Engineer: The target is the single-strand DNA-binding protein from Aquabacterium: MGIESTVIGNMLTNPERRIVKVRGEDTTVTEFRVMADVYKRDDNDQLVQDEQKSEPVQVSVWNEKLGEEIARHFKAGCRLIIIGTQTIQTWQKDGQNHYQVQINAAAVGLVPYRIDRIEFRQKREASTSDQQAA
The starting antibody Fv, numbered sequentially along each chain, is: VH: EVQLVESGGGLVQPGGSLRLSCAASGYTDKYYHLHWVRQAPGKGLEWVGYNIPNFGETNYNEKFKGRFTISSDKSKNTAYLQMNSLRAEDTAVYYCSRWDIDSDPYYWGQGTLVTVSS VL: DIQMTQSPSSLSASVGDRVTITCRASQAIYENLAWYQQKPGKAPKLLIYSASRLQTGVPSRFSGSGSGTDFTLTISSLQPEDFATYYCQEDLSNSLTFGQGTKVEIK

The predicted pose of the binder on its target:
Amino acid sequence: MGIESTVIGNMLTNPERRIVKVRGEDTTVTEFRVMADVYKRDDNDQLVQDEQKSEPVQVSVWNEKLGEEIARHFKAGCRLIIIGTQTIQTWQKDGQNHYQVQINAAAVGLVPYRIDRIEFRQKREASTSDQQAA
Amino acid sequence: EVQLVESGGGLVQPGGSLRLSCAASGYTDKYYHLHWVRQAPGKGLEWVGYNIPNFGETNYNEKFKGRFTISSDKSKNTAYLQMNSLRAEDTAVYYCSRWDIDSDPYYWGQGTLVTVSS
Amino acid sequence: DIQMTQSPSSLSASVGDRVTITCRASQAIYENLAWYQQKPGKAPKLLIYSASRLQTGVPSRFSGSGSGTDFTLTISSLQPEDFATYYCQEDLSNSLTFGQGTKVEIK
């Protein structure tokens, strides 16, 4: 349970995929960090990015197909719009409290800076489950 | 153009310590990974770890955890590799390599030689 | 951890030959693979990124192919300046995992 959030920022680390157990079943989650924009109002009441403040946000993608496509195509440096449920993860290490802002992403959008071309893969036929090497 | 200059290499006895520096010139206000990669004489390339300067993010090859520490000083545009408890097998040329998160491929320094011998 | 295995470890070829070097990842890395050239006493130089994309300034005789776990660097017509050691490097994880290298010698 958490707050619905929209995070805009740059992907800081390449996506990593790992297997976790959820209710006894293996699930692949895709994780990465985003350096989220922080905004403030200036003396002219204009909304500007506070470049002295950035918020690292841990992103988890539990939809396995979406996560695979993110891991395949998105790298550190991508500018993203992330919509999902925000939570705060806490833990203790060496007697110190640690906090991590986390978002469970429902959607991940690419802000298309530096895209030279978008080319879509040919659709798979919807017949039997043929398996091909990647 | 980004230029990277490693320094701090030299001769050190086993069990000793040494701090390498990687000074960057050229300006960017973008995020980047700064990697350390080493190459023993006649051997291949081995990744040591990286940090993301200005944000303190650090990741290490498990082989070096506890002995090597990567840090940076954003005011000097310089990354550091602190090497402790050095062993003969740590003898290598140490490179820093920078990957700009929002641009093209890695820049490499020319390397600095570390020799660990009695 | 992702392991990268190159083949062959070394080869000898004549100027003008077609040279092929292969690289296998221990798990699927899609197209997240780079190829580097390193000459003695020099830092590695990027040739190919994203498995098949040619880095700016690299001659068109170099090409890369592959996806998933199996990748190939091809030099279509070997030149004297291509004497070097070649490394593949996975670009999926946040580490830089290199293959062990392939030394190309000119006969």
């Amino acid at each position: 349970m958490g707050i619905e959030s929209t995070v805009i920022g740059n992907m800081l680390t390449n996506p990593e995929r790992r297997i976790v157990k959820v209710r006894g079943e293996d699930t692949t989650v895709t994780e990465f960090r985003v350096m989220a924009d922080v905004y403030k109002r200036d003396d002219n009441d204009q909304l500007v990015q506070d470049e002295q403040k950035s918020e690292p946000v841990q992103v988890s993608v539990w939809n396995e197909k979406l996560g695979e496509e993110i891991a395949r195509h998105f790298k550190a440096g991508c500018r993203l719009i992330i919509i999902g449920t925000q939570t705060i993860q806490t833990w203790q290490k060496d007697g110190q409290n640690h906090y991590q802002v986390q978002i469970n992403a429902a959607a991940v959008g690419l802000v298309p800076y530096r895209i030279d071309r978008i080319e879509f893969r040919q659709k798979r036929e919807a017949s039997t489950s043929d398996q091909q090497a990647a | 153009e980004v230029q990277l200059v490693e320094s701090g290499g030299g001769l050190v006895q086993p069990g000793g310590s040494l701090r390498l520096s990687c000074a960057a010139s050229g300006y960017t206000d973008k995020y980047y990974h700064l990697h350390w990669v080493r190459q023993a004489p006649g051997k291949g390339l081995e990744w040591v770890g990286y940090n993301i300067p200005n944000f303190g993010e650090t990741n290490y090859n498990e082989k070096f955890k506890g002995r090597f520490t990567i840090s940076s000083d954003k005011s000097k545009n310089t990354a550091y590799l602190q090497m402790n408890s050095l062993r003969a097998e740590d003898t290598a040329v140490y490179y820093c390599s920078r990957w700009d998160i929002d641009s093209d491929p890695y820049y490499w320094g020319q390397g600095t030689l570390v020799t660990v011998s009695s | 951890d992702i392991q990268m295995t190159q083949s062959p470890s070394s080869l000898s070829a004549s100027v003008g030959d077609r040279v092929t070097i292969t690289c296998r990842a221990s798990q699927a890395i899609y197209e997240n693979l780079a190829w580097y050239q390193q000459k003695p006493g020099k830092a590695p130089k990027l040739l190919i990124y994203s498995a098949s994309r040619l880095q700016t300034g690299v001659p068109s005789r170099f090409s890369g192919s592959g996806s998933g776990t199996d990748f190939t660097l091809t030099i279509s017509s070997l030149q004297p300046e291509d004497f070097a050691t070649y490394y593949c490097q996975e670009d999926l994880s946040n580490s830089l995992t290199f293959g062990q290298g392939t030394k190309v010698e000119i006969k």

Analyst: All structures and binding effects here are computed estimates, and would need confirming by experiment.

Engineer: What happens with heavy Y31L + heavy E57Q + light Y30F + light S93V?

Analyst: It ranks much lower, with no reliable binding pose. In the parent sequence, heavy Y31 rests on target N10, L12 and M35, heavy E57 pairs with target R33, light Y30 meets target R72, and the light S93 backbone bonds to target N14. No single replacement can be blamed.

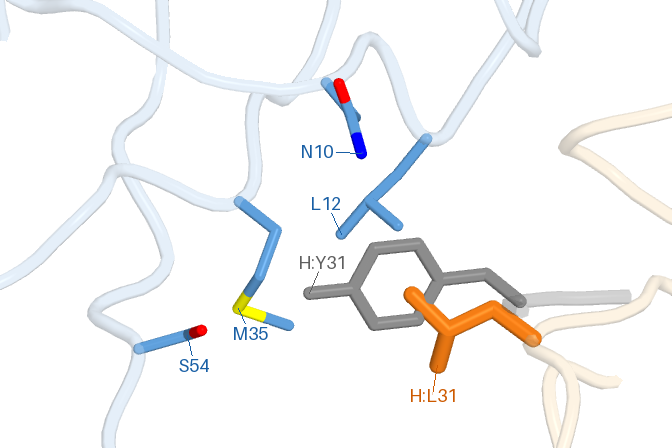
Heavy Y31L near target N10, L12 and M35, with the old side chain gray, the new orange and target residues blue. Each close-up shows one of several predicted models, with close polar atoms joined by dashes; only those that persist from model to model count as bonds in the text.

Engineer: And heavy I52F + heavy E57P + light Y30F + light N94F?

Analyst: Predicted binding is greatly reduced, and the pose is again uncertain. Heavy I52 normally packs against target L12, while light N94 hydrogen-bonds to target E16 and the N14 backbone. Phenylalanine's side chain cannot make those bonds, nor proline the R33 salt bridge, so either may contribute.

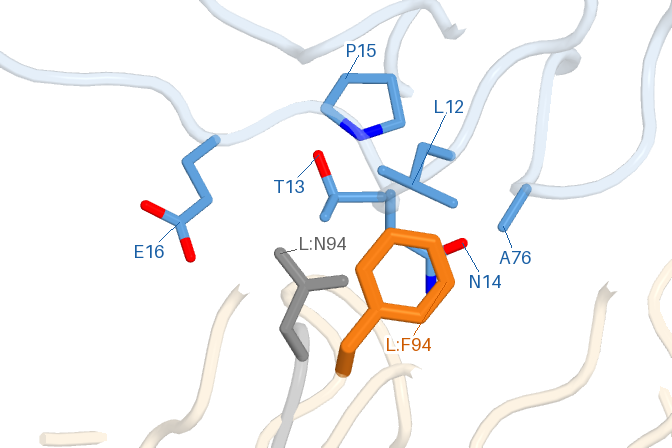
Light N94F laid onto the earlier pose, near target T13, N14 and E16.

Engineer: What about heavy I101L, in CDR-H3?

Analyst: Predicted binding is essentially unchanged. The side chain moves from target G77 to L12 and A76, while heavy Y31 loses L12 and heavy W99 loses A76. The packing seems merely redistributed, and the parent sequence stays.

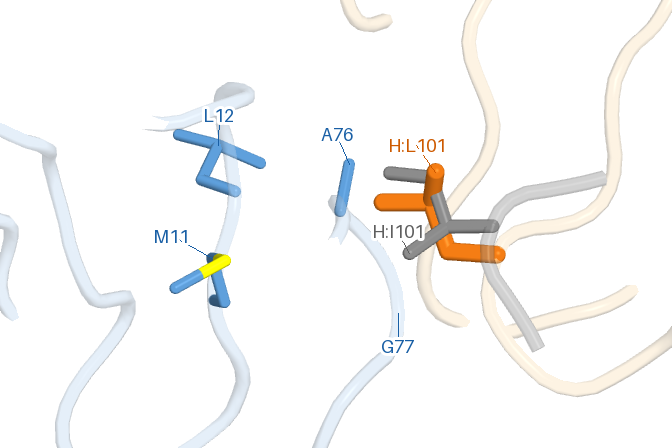
Heavy I101L beside target L12, A76 and G77.

Engineer: How does heavy Y50W fare in CDR-H2?

Analyst: It ranks about level. Tyrosine only grazes target T13, whereas the larger tryptophan settles against it. Heavy W99 loses target A76, which may offset that gain. The replacement is not kept.

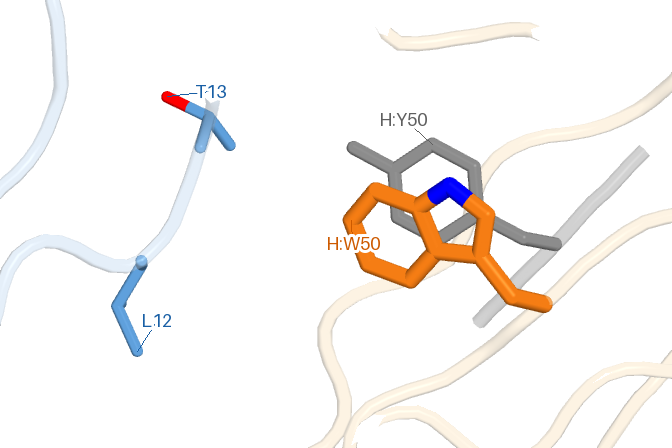
Heavy Y50W near target L12 and T13.

Engineer: What does light D91V do in CDR-L3?

Analyst: It leaves predicted binding about the same and is not adopted. Aspartate forms a salt bridge with target K75 and backbone hydrogen bonds to N14 and K75; valine only brushes them. Heavy Y31 also loses target L12. Those polar contacts appear dispensable here.

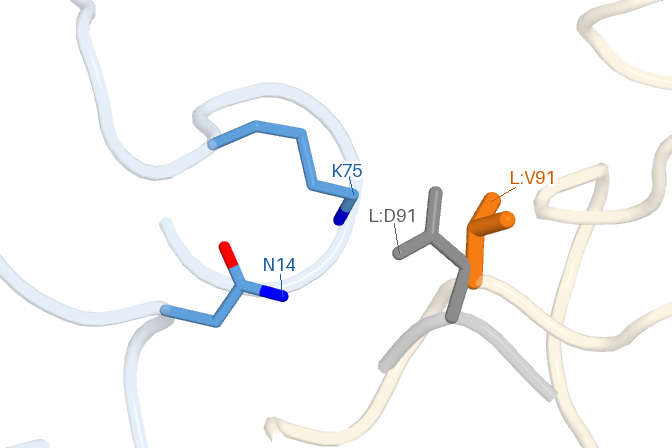
Light D91V beside target N14 and K75.

Engineer: And heavy S103K?

Analyst: The rank hardly moves, so serine stays. It lies just within reach of target R114, while lysine, sharing arginine's positive charge, finds no lasting partner. Heavy F55 gains target S54, but heavy Y31 and W99 give up some packing.

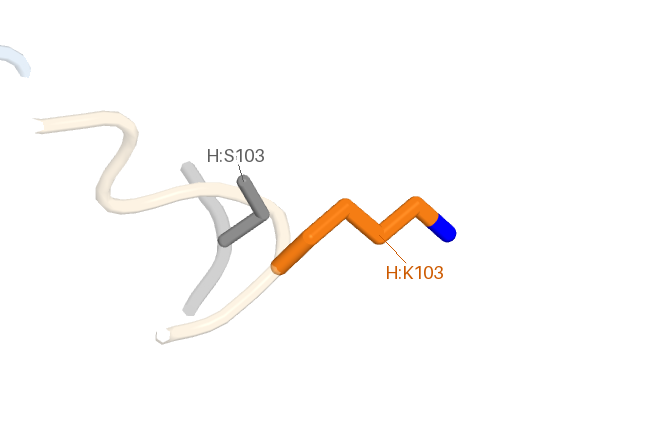
Heavy S103K, with the old binder laid onto the new pose and no target residue close enough to draw.

Engineer: What comes of heavy Y31M + heavy S103Y + light E31N + light N32P?

Analyst: This ranks far lower and yields no dependable pose. In CDR-L1, the replacements remove the charge light E31 offers target R72 and the side chain light N32 bonds to target K75. Proline could also distort the loop, though the heavy replacements may share responsibility.

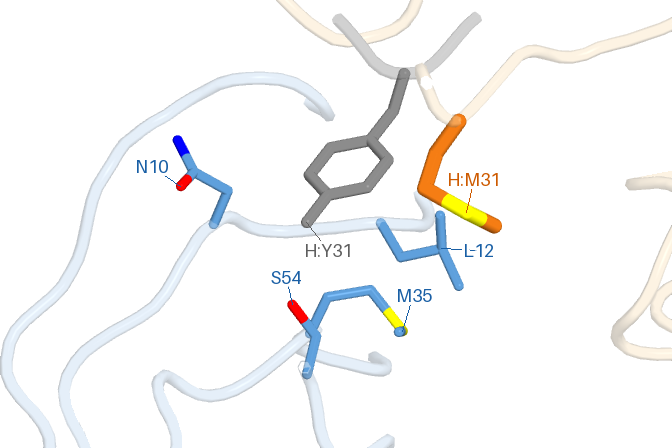
Heavy Y31M near target N10, L12 and M35.

Engineer: How about light E31D + light N94D?

Analyst: Predicted binding is sharply reduced, with no trustworthy pose. Aspartate at light 31 has less reach toward target R72. At light 94 it replaces a hydrogen-bond donor with a negative charge beside target E16. Repulsion is plausible, but the pair does not isolate it.

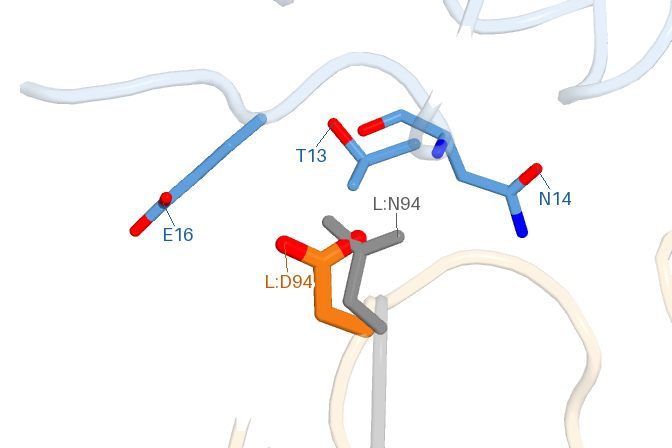
Light N94D beside target T13, N14 and E16.

Engineer: What does heavy Y31M do alone?

Analyst: Predicted binding is roughly unchanged, and tyrosine stays. Methionine keeps target L12 and M35 but loses N10. Heavy E57 gains target T13, and light E31 loses its R72 salt bridge. So this replacement alone does not explain the earlier combination's drop.

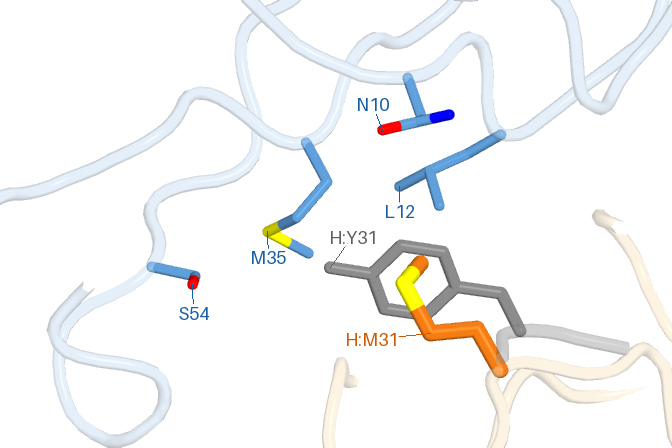
Heavy Y31M alone, near target N10, L12 and M35.

Engineer: What about heavy I101M + heavy D102L + light N32D + light S93T?

Analyst: It ranks higher and becomes the parent sequence. Heavy M101 extends beyond target G77 to L12 and A76, and its backbone bonds to R114, a role heavy L102 gives up. Light D32 turns a hydrogen bond with target K75 into a salt bridge, while light T93 preserves the backbone bond to N14. Heavy F55 also gains target L12 and R33. Broader packing and charge pairing may both help, though the credit cannot be divided.

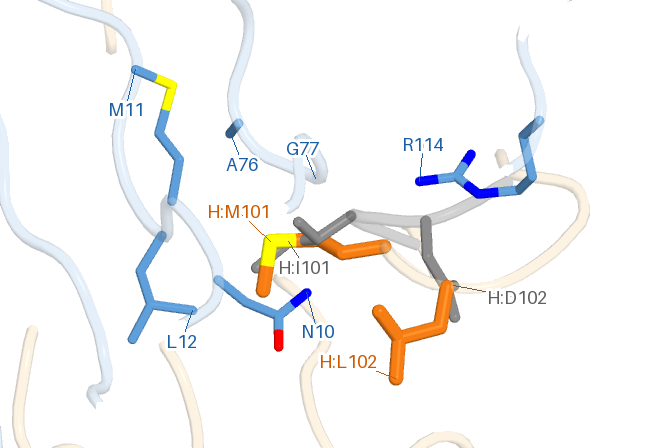
Heavy I101M + heavy D102L near target L12, A76, G77 and R114.

Engineer: How does light N94H compare with that parent sequence?

Analyst: It ranks much lower, and no convincing pose emerges. Asparagine's compact amide bonds to both target E16 and the N14 backbone. Histidine can hydrogen-bond too, but its ring probably cannot match that geometry. Such a tight requirement would also fit the earlier combinations containing phenylalanine or aspartate here.

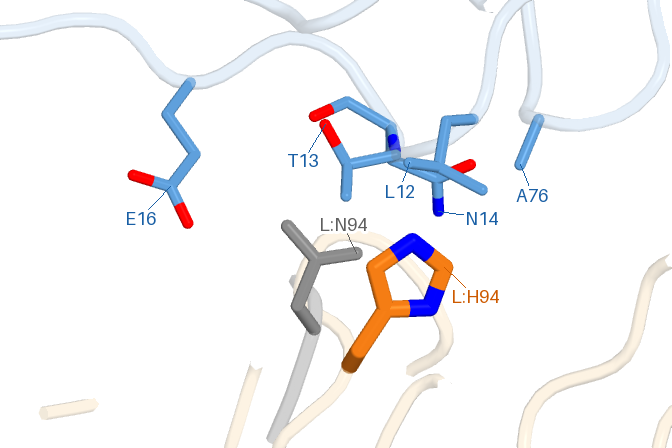
Light N94H beside target T13, N14 and E16.

Engineer: And heavy F55V, in CDR-H2?

Analyst: Predicted binding is improved, and valine joins the parent sequence. Phenylalanine touches target L12, R33, M35 and P56; valine keeps just the hydrophobic L12 and M35. Heavy M101 loses its bond to target R114, and light D32 its packing on K75. A smaller group may fit more comfortably, but the contacts do not explain the gain.

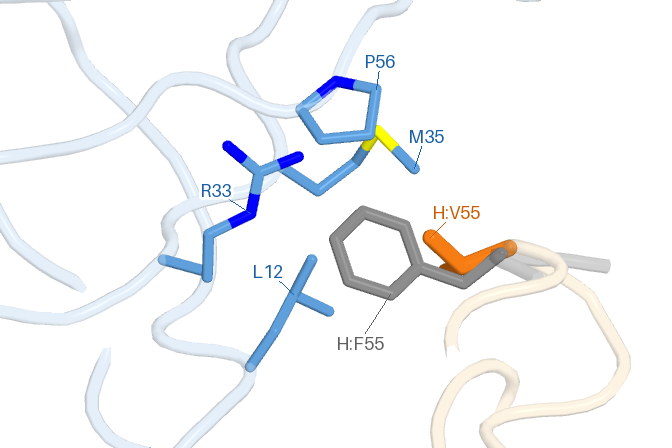
Heavy F55V among target L12, R33, M35 and P56.

Engineer: What happens with heavy I52L + heavy S103W + light Y30P + light D91N?

Analyst: Predicted binding is strongly reduced. Heavy L52 only skims target L12, light P30 loses target R72, and heavy W103 finds no stable partner. Light N91 keeps its backbone bonds but loses the K75 salt bridge. Since light D91V tolerated that loss earlier, the missing packing is a likelier cause.

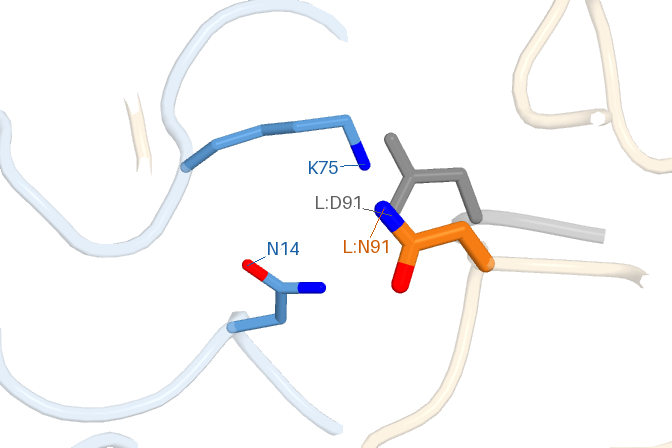
Light D91N beside target N14 and K75.

Engineer: What about light D91Y?

Analyst: It ranks about the same and is not carried forward. Tyrosine keeps the backbone bonds to target N14 and K75 and exchanges the salt bridge for packing along K75. Light N94 adds packing on target E16. Again, charge at light 91 seems optional.

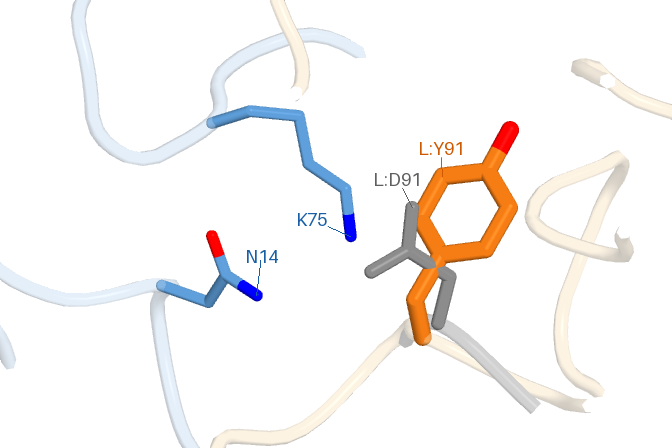
Light D91Y beside target N14 and K75.

Engineer: How does heavy Y50L do?

Analyst: It ranks far below the parent sequence. Leucine loses the faint contact with target T13. Heavy I52, V55 and M101 lose target L12, M35 and A76 respectively, despite new hydrogen bonds from heavy Y31 to target Q49 and heavy M101 to R114. Since tryptophan was tolerated, an aromatic ring here may support the surrounding loops.

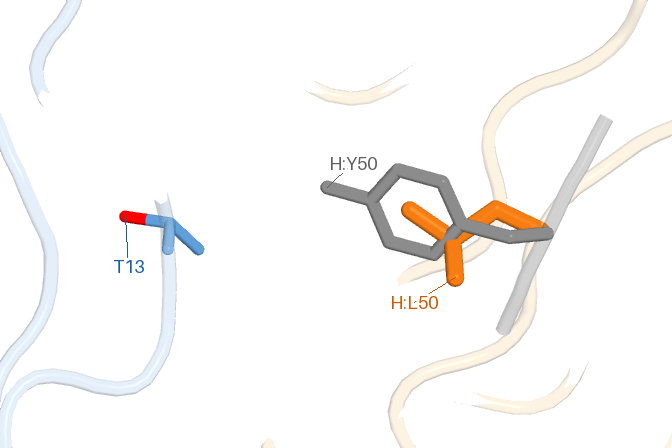
Heavy Y50L near target T13.

Engineer: And heavy D29P + heavy E57I?

Analyst: Predicted binding is improved, and both replacements are kept. Heavy I57 gives up the salt bridge to target R33 but packs across L12, T13, R33 and P56, while light Y30 gains target E68. Heavy 29 makes no lasting target contact either way, though proline might stiffen CDR-H1. Wider nonpolar coverage is a plausible reason, but neither replacement is tested alone.

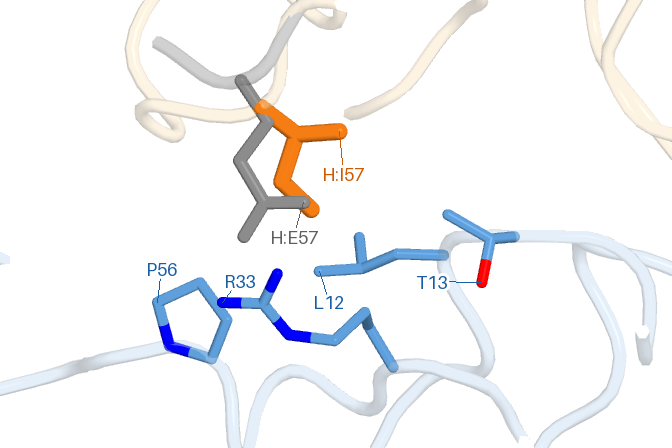
Heavy E57I against target L12, T13, R33 and P56.

Engineer: Which design is best overall?

Analyst: That one, which ranks far higher than the start and has a confidently predicted interface. It carries heavy D29P + F55V + E57I + I101M + D102L and light N32D + S93T.
Its sequence is: VH: EVQLVESGGGLVQPGGSLRLSCAASGYTPKYYHLHWVRQAPGKGLEWVGYNIPNVGITNYNEKFKGRFTISSDKSKNTAYLQMNSLRAEDTAVYYCSRWDMLSDPYYWGQGTLVTVSS VL: DIQMTQSPSSLSASVGDRVTITCRASQAIYEDLAWYQQKPGKAPKLLIYSASRLQTGVPSRFSGSGSGTDFTLTISSLQPEDFATYYCQEDLTNSLTFGQGTKVEIK

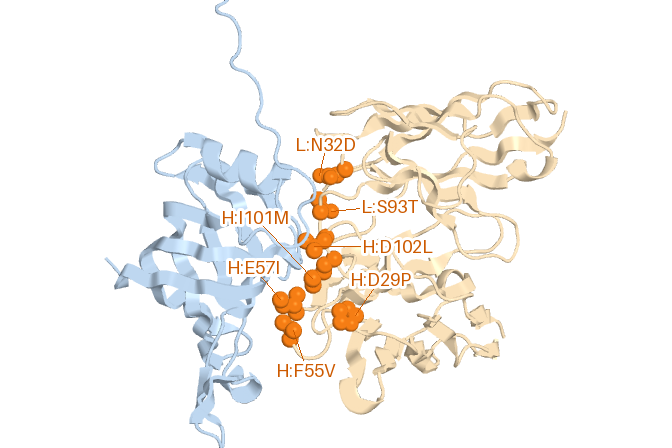
The final complex, with the target pale blue, the binder pale orange and side chains differing from the start as orange spheres.

Engineer: What does this target want from a binder?

Analyst: The predictions favor hydrophobic coverage around target L12, supplied by heavy Y31, I52, V55, I57 and M101, with valine preferred to phenylalanine at heavy 55. Heavy W99, M101 and L102 extend that coverage over target A76 to C78, and heavy H33 bonds to the L12 backbone.

Polar partners surround this patch. Light N94 bonds to target N14 and E16, and light Y30 lies against target E68 and R72. Light E31, light D32 and heavy D104 pair with target R72, K75 and R114 respectively, and heavy K30 with target E51. Not every salt bridge seems necessary, and light 91 accepts valine or tyrosine.

The predictions favor keeping asparagine at light 94 and an aromatic ring at heavy 50, avoiding histidine and leucine there respectively. They also argue against prolines at light 30 or 32, although that evidence comes only from combinations.